Replacements in a minibinder against a Klebsiella PTS subunit IIA

The site on this target, the PTS sugar transporter subunit IIA from Klebsiella, posed a problem of mixed chemistry. Leucine and phenylalanine side chains lay among acids, amides and hydroxyls, so a binder had to cover greasy surface without stranding polar groups that would otherwise bond to water. All structures and changes in binding described here came from a computational model judging predicted interfaces, and none was measured.

Target sequence: MGRNDLLIRTFPNPDTAPETAEIVILSPLQGKVIDMADIRDPTFASGLLGNGVGIIPTSGKVIAPFDGVVSSIFNSRHAINLVSNDGVELLIHVGINTVKLNGEGFKAHVKTGDSVKAGDLLIEFDLDFIQSAGCLLDTPVLINNSDEFRAVHLADKQTVSYDTVLMTTIK

Starting 66-residue binder: MRDRDRRRRENELRREGERLGLPKQLIEGALKQIDPASLSDDEIEESLREYKDQRGDLIDLYRRRQ

The binder met the target with its second and third helices. Each variant was built on the template, meaning the best design up to that point, and compared with it. Replacements always refer to binder residues.

1. G29E replaced a helix 2 glycine that only grazed target P42. With this replacement, the complex was predicted to form less readily. No reliable pose emerged, so the glutamate's contacts were unknown. A long, charged side chain may have been hard to accommodate so near the nonpolar proline ring.

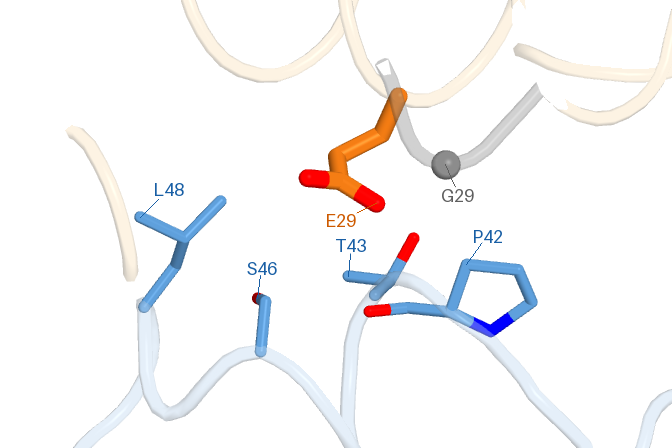
G29E near target P42, T43, S46 and L48, with the old side chain gray, the new one orange and target residues blue. These views use one predicted model apiece and draw its polar contacts as dashes; the text counts only contacts that most of the models share.

2. R55W replaced a helix 3 arginine that made a salt bridge to target D41 and a hydrogen bond to target T43. The variant was a far weaker predicted binder than the template, and its placement was uncertain. Tryptophan could not supply the salt bridge, and its rigid double ring probably had trouble reaching these polar partners.

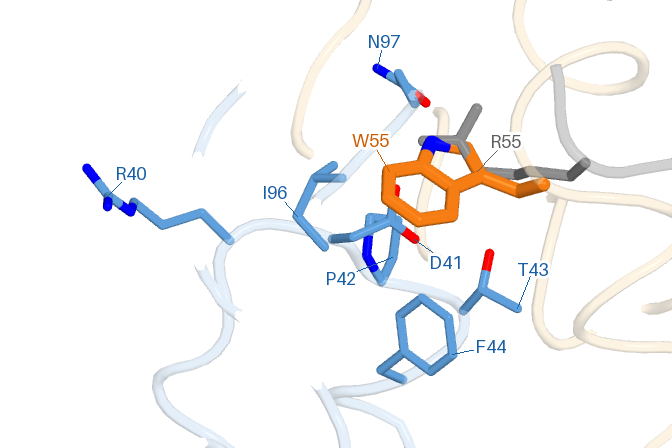
R55W overlaid on the template's pose, near target D41, P42, T43 and F44.

3. L58I changed a helix 3 leucine nestled among target T43, F44, L49, F74 and H93. Once it was made, the binder was expected to grip far more loosely, and the model could not settle on a pose. Isoleucine is just as greasy but branches next to the backbone, which suggested that this pocket was sensitive to shape.

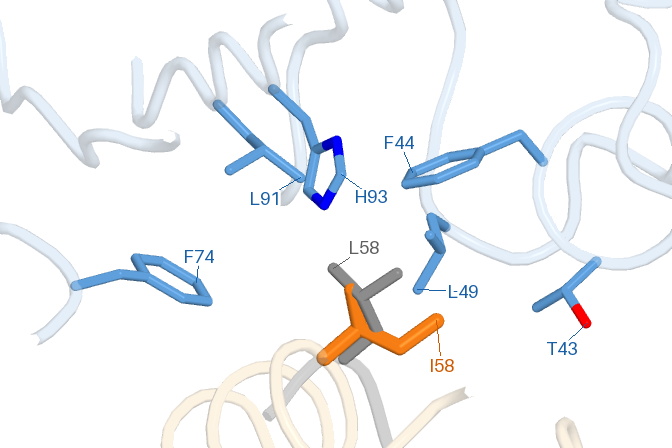
L58I among target T43, F44, L49, F74, L91 and H93.

4. Y62L replaced a helix 3 tyrosine that rested against target L48. Its computed effect was to weaken binding greatly, leaving no dependable pose. Although leucine is a reasonable partner for another leucine, it may have lacked the reach and broad face of the aromatic ring.

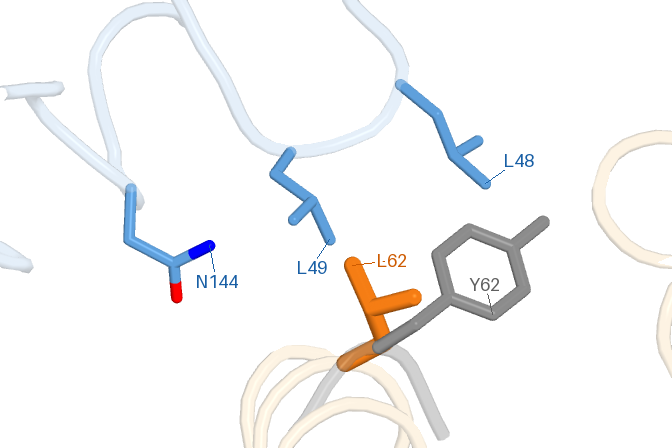
Y62L near target L48, L49 and N144.

5. L58D put an acid in place of the leucine lying against target T43, F44, L49, F74 and H93. The modelled complex held together less tightly than the template's, with the binder's position unresolved. Burying a carboxylate among nonpolar groups is usually costly. The loss was nevertheless smaller than with isoleucine, for no evident structural reason; what both replacements shared was the loss of leucine's shape.

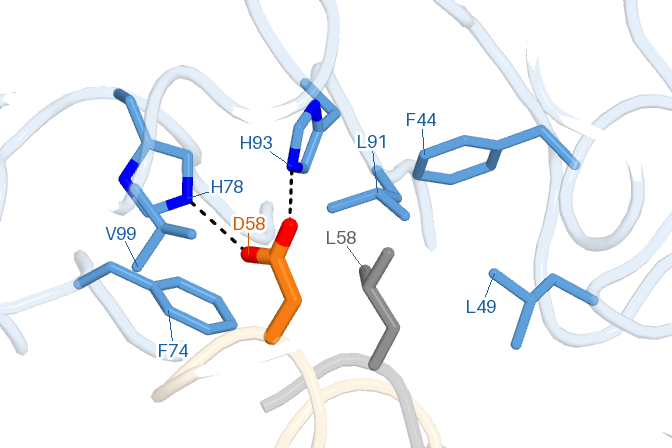
L58D among target F44, L49, F74, L91 and H93.

6. D57E lengthened a helix 3 acid that touched target F74. The complex was predicted to form more readily, and this variant became the template. E57 kept the contact with F74 and added a hydrogen bond to the backbone of target N75. The extra methylene probably brought the carboxylate within reach of that loop, and glutamate also suits a helix better than aspartate does.

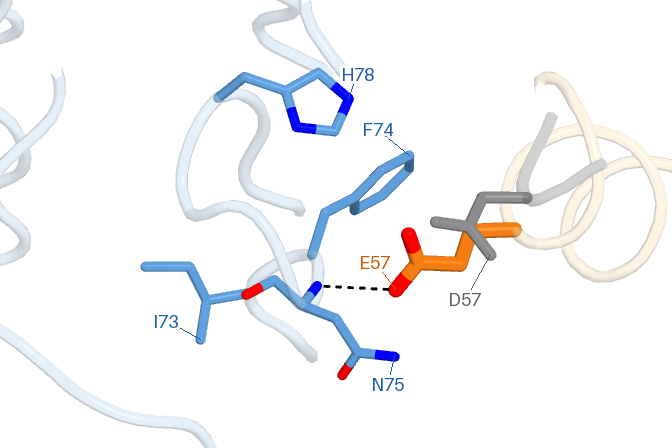
D57E beside target I73, F74, N75 and H78.

7. K32R/L58V changed a helix 2 lysine touching target P42, together with the leucine that met target F44, L49, F74 and H93. Set against the template, this variant was a much weaker binder in the model and had no trustworthy pose. A short, branched valine would probably underfill the pocket, in keeping with the earlier replacements at 58, but the arginine's share could not be separated.

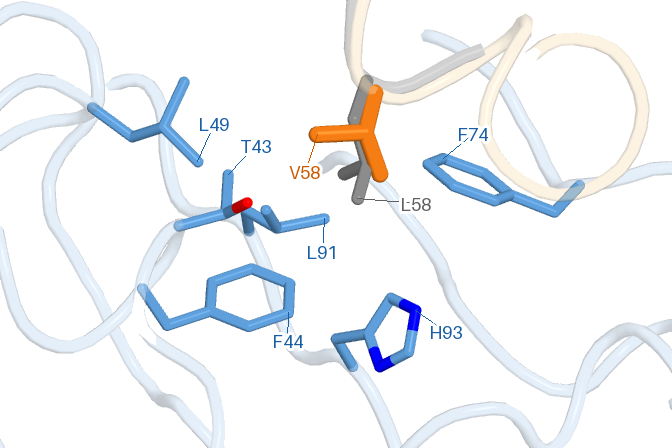
L58V among target T43, F44, L49, F74, L91 and H93.

8. R55Y replaced the arginine bonded to target D41 and T43. The binder was expected to grip about as tightly as before, and the template was retained. Y55 lay against both residues and hydrogen-bonded to each, while the pose shifted. Binder Q33 and Q54 gained hydrogen bonds to target T43 and N97 respectively, and E57 settled against target N75. Meanwhile binder L26 left target T43 and L48, and L58 left target L49. Gains and losses apparently balanced, so a positive charge at 55 seemed dispensable if a group such as tyrosine's hydroxyl could serve the same partners.

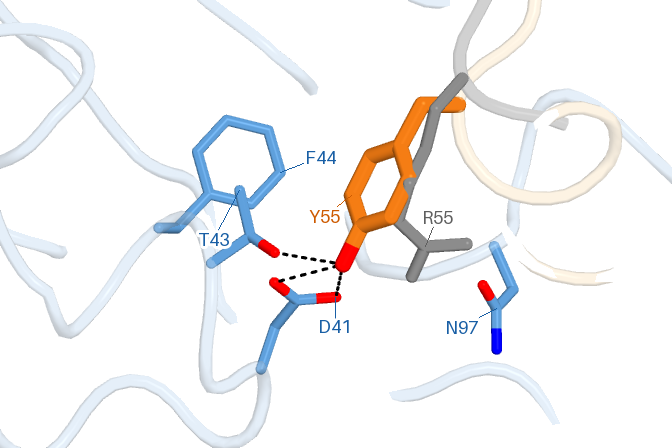
R55Y near target D41, T43, F44 and N97.

9. L26A/E57D trimmed a helix 2 leucine touching target T43 and L48, and shortened the glutamate that met target F74 and the N75 backbone. The pair sharply weakened predicted binding, and no pose could be assigned with confidence. Returning to aspartate presumably gave up the gain of variant 6. Since the starting design had docked with D57, the lost leucine probably mattered too, either at the interface or in supporting the helices.

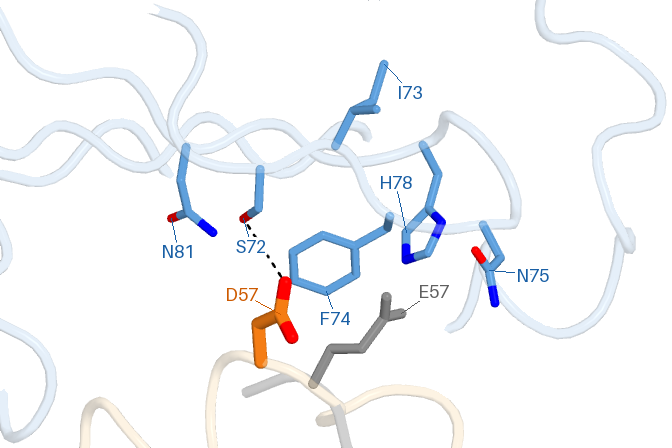
E57D near target I73, F74, N75 and H78.

10. Q54L/E57D replaced a helix 3 glutamine touching target V99, and again shortened the glutamate at target F74 and N75. The computed complex was much less tight than the template's. L54 lay against target N97 instead of V99, while D57 kept F74 but lost the backbone hydrogen bond. Binder K32 gained contact with target S46, but R55 lost its hydrogen bond to target T43, and L26 left target T43 and L48. The loss of polar anchors plausibly contributed, with both replacements potentially responsible.

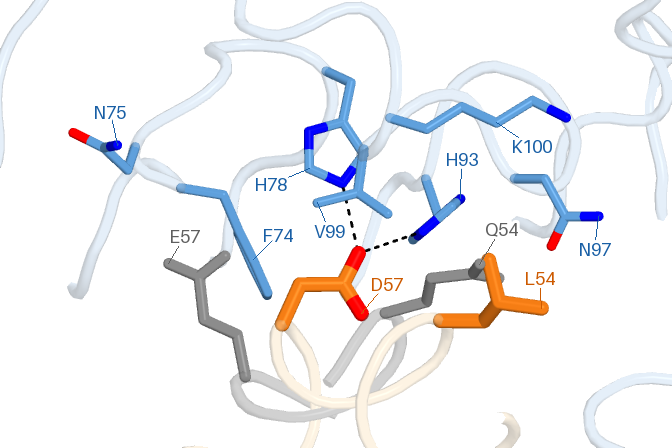
Q54L/E57D near target F74, N75, N97, V99 and K100.

11. E57Y put an aromatic ring in place of the glutamate that touched target F74 and bonded to the N75 backbone. The complex was predicted to form far less readily, and the binder found no reliable placement. Pairing a ring with F74 evidently did not compensate. Taken with the aspartate results, this suggested that the position favored a flexible acid of glutamate's length.

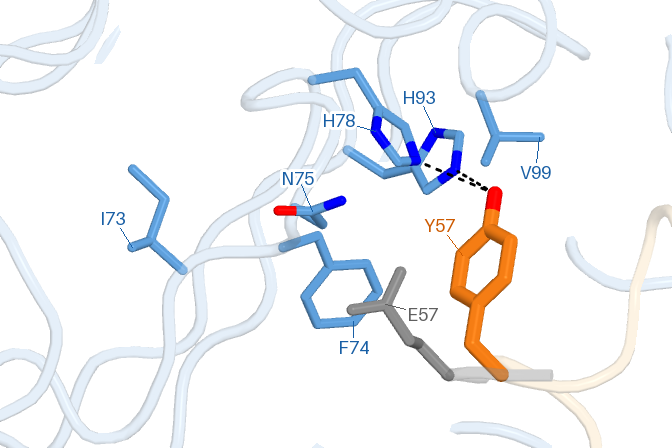
E57Y near target F74, N75, H78 and H93.

12. L61F enlarged a helix 3 leucine that leaned on target N144. The variant was a weaker predicted binder than the template. F61 reached target F74 and N81 as well as N144, but the pose moved. Binder Q25 and Y62 picked up target L49, and K32 picked up target S46, whereas L26 lost target T43 and L48, and L58 lost L49. The ring may have won its contacts at the expense of a better overall fit.

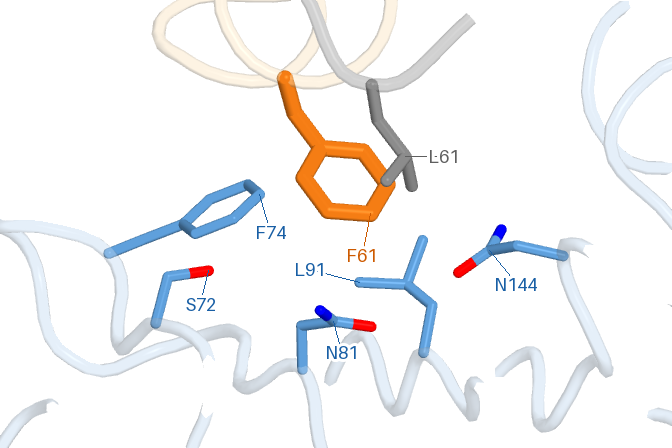
L61F near target S72, F74, N81, L91 and N144.

13. G29A/D60A added a methyl group to the glycine skimming target P42 and removed a helix 3 acid that had no consistent target contact. The binder was expected to grip more tightly, and this variant became the template, carrying E57 with it. A29 sat against P42, while A60 still had no regular partner. Binder K32 gained a hydrogen bond to target S46, R55 settled against target T43, and Y62 reached target L49, although L26 lost T43. The methyl may have filled a gap unsuited to glutamate, and both alanines may have steadied their helices. Neither replacement was tested alone, so the credit belonged to the pair.

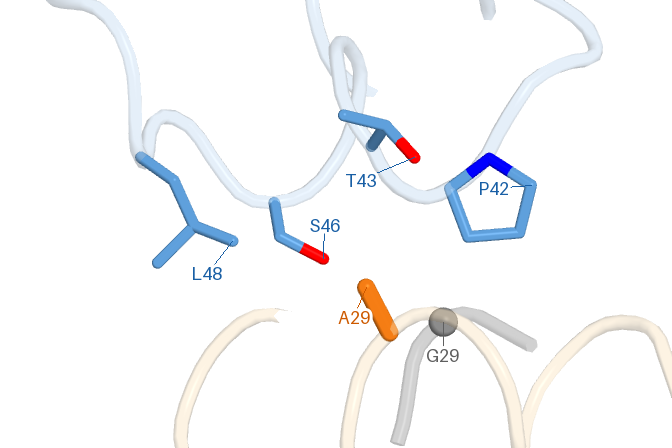
G29A near target P42, T43, S46 and L48.

14. Q54L/L61I replaced the glutamine now touching target V99 and K100, and the leucine beside target N144. Together they greatly weakened computed binding and left the pose undetermined. Leucine removed an amide from a partly polar patch, and isoleucine brought branching close to the helix backbone. Either could have disturbed the seating of helix 3.

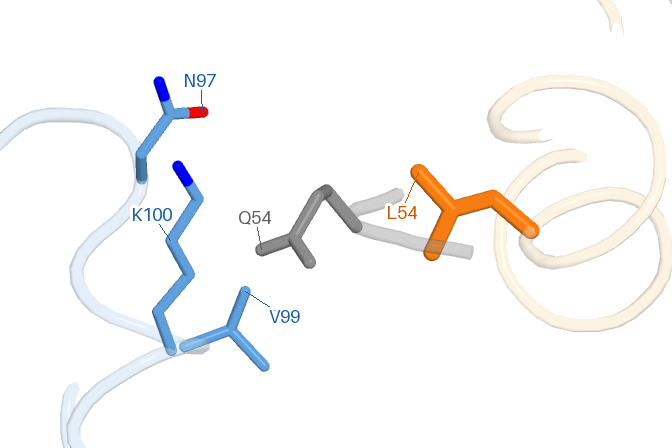
Q54L overlaid on the template's pose, near target N97, V99 and K100.

15. K32E reversed the charge of the lysine that lay against target P42 and hydrogen-bonded to target S46. The modelled complex bound less tightly than the template's. E32 kept the proline contact but lost the hydrogen bond. Its carbon chain could apparently stand in for lysine's, whereas its shorter reach and inability to donate a hydrogen bond probably suited S46 less well.

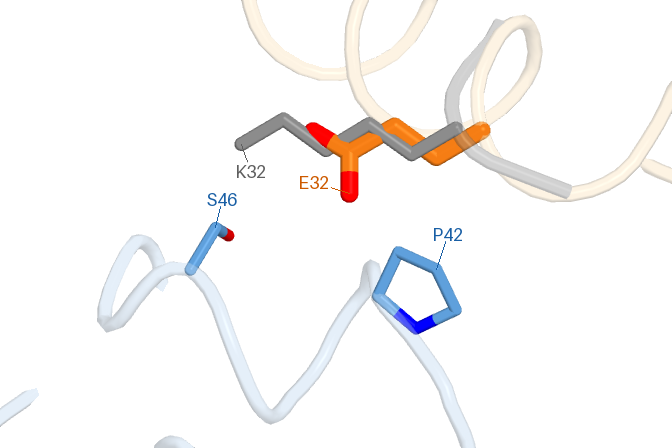
K32E beside target P42 and S46.

16. L22F/Q25K changed a loop leucine with no lasting target contact and a helix 2 glutamine that rested on target L48. The complex was predicted to form much less readily, with no credible pose. Lysine may have placed a charge awkwardly near L48, or phenylalanine may have upset the binder's own fold. The two possibilities could not be distinguished.

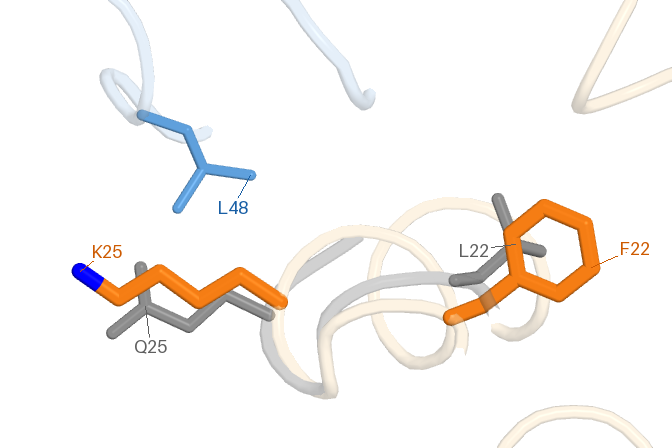
L22F/Q25K overlaid on the template's pose, near target L48.

17. R55Y/L61I replaced the arginine engaging target D41 and T43, and the leucine against target N144. This variant was a far weaker binder by prediction. Y55 hydrogen-bonded to D41 and touched it along with target T43 and F44, while I61 kept N144. Binder Q33 and Y51 made new contacts with T43, and L58 with target L91. However, A29 left target P42, and the hydrogen bonds from K32 to target S46 and from E57 to target N75 disappeared. R55Y alone had been neutral, which cast suspicion on L61I, but that comparison had used an earlier template.

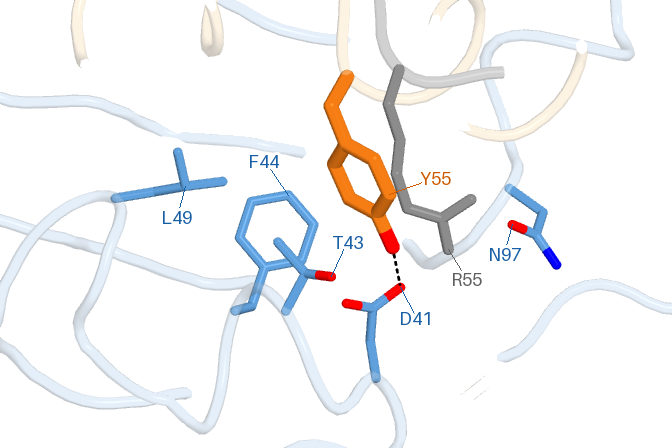
R55Y near target D41, T43, F44, L49 and N97.

The best design overall was variant 13, which carried G29A/D57E/D60A. It was predicted to bind far better than the starting design, through a confidently modelled interface.

Final binder sequence: MRDRDRRRRENELRREGERLGLPKQLIEAALKQIDPASLSDDEIEESLREYKDQRGELIALYRRRQ

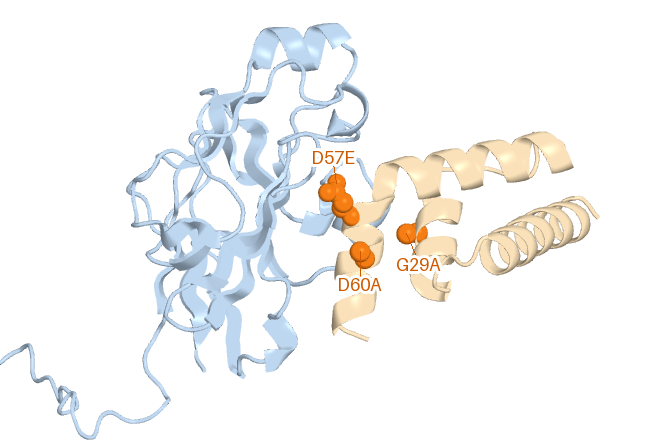
The whole final complex, with the target pale blue, the binder pale orange and the side chains that differ from the start shown as orange spheres.

For this target, the predictions favored a closely fitted nonpolar center with polar anchors around it. On helix 3, that meant leucine at 58 against target F44, F74 and H93, leucine at 61 by target N144, and tyrosine at 62 across target L48 and L49. Glutamate at 57 reached the target N75 backbone, and arginine at 55 engaged target D41 and T43, where tyrosine was comparable as a single replacement. Binder Q54 met target V99 and K100. Binder Y51 hydrogen-bonded to target T43 and R65 formed a salt bridge with target D147, though neither position was varied.

On helix 2, the predictions favored a small alanine at 29 against target P42, together with alanine at 60 on helix 3, and lysine at 32 to reach target S46. Binder Q25 and Q33 added contacts with target L48 and P42 respectively.

The replacements to avoid, by these predictions, were acids at 29, 32 or 58, isoleucine at 58, large rings at 57 or 61, tryptophan at 55 and leucine at 62. L26A, Q54L, L58V, L61I, K32R, L22F and Q25K appeared only in unfavorable pairs, so the case against each was less certain. Throughout, side chains of suitable length and shape fared better in the model than added bulk or greasiness.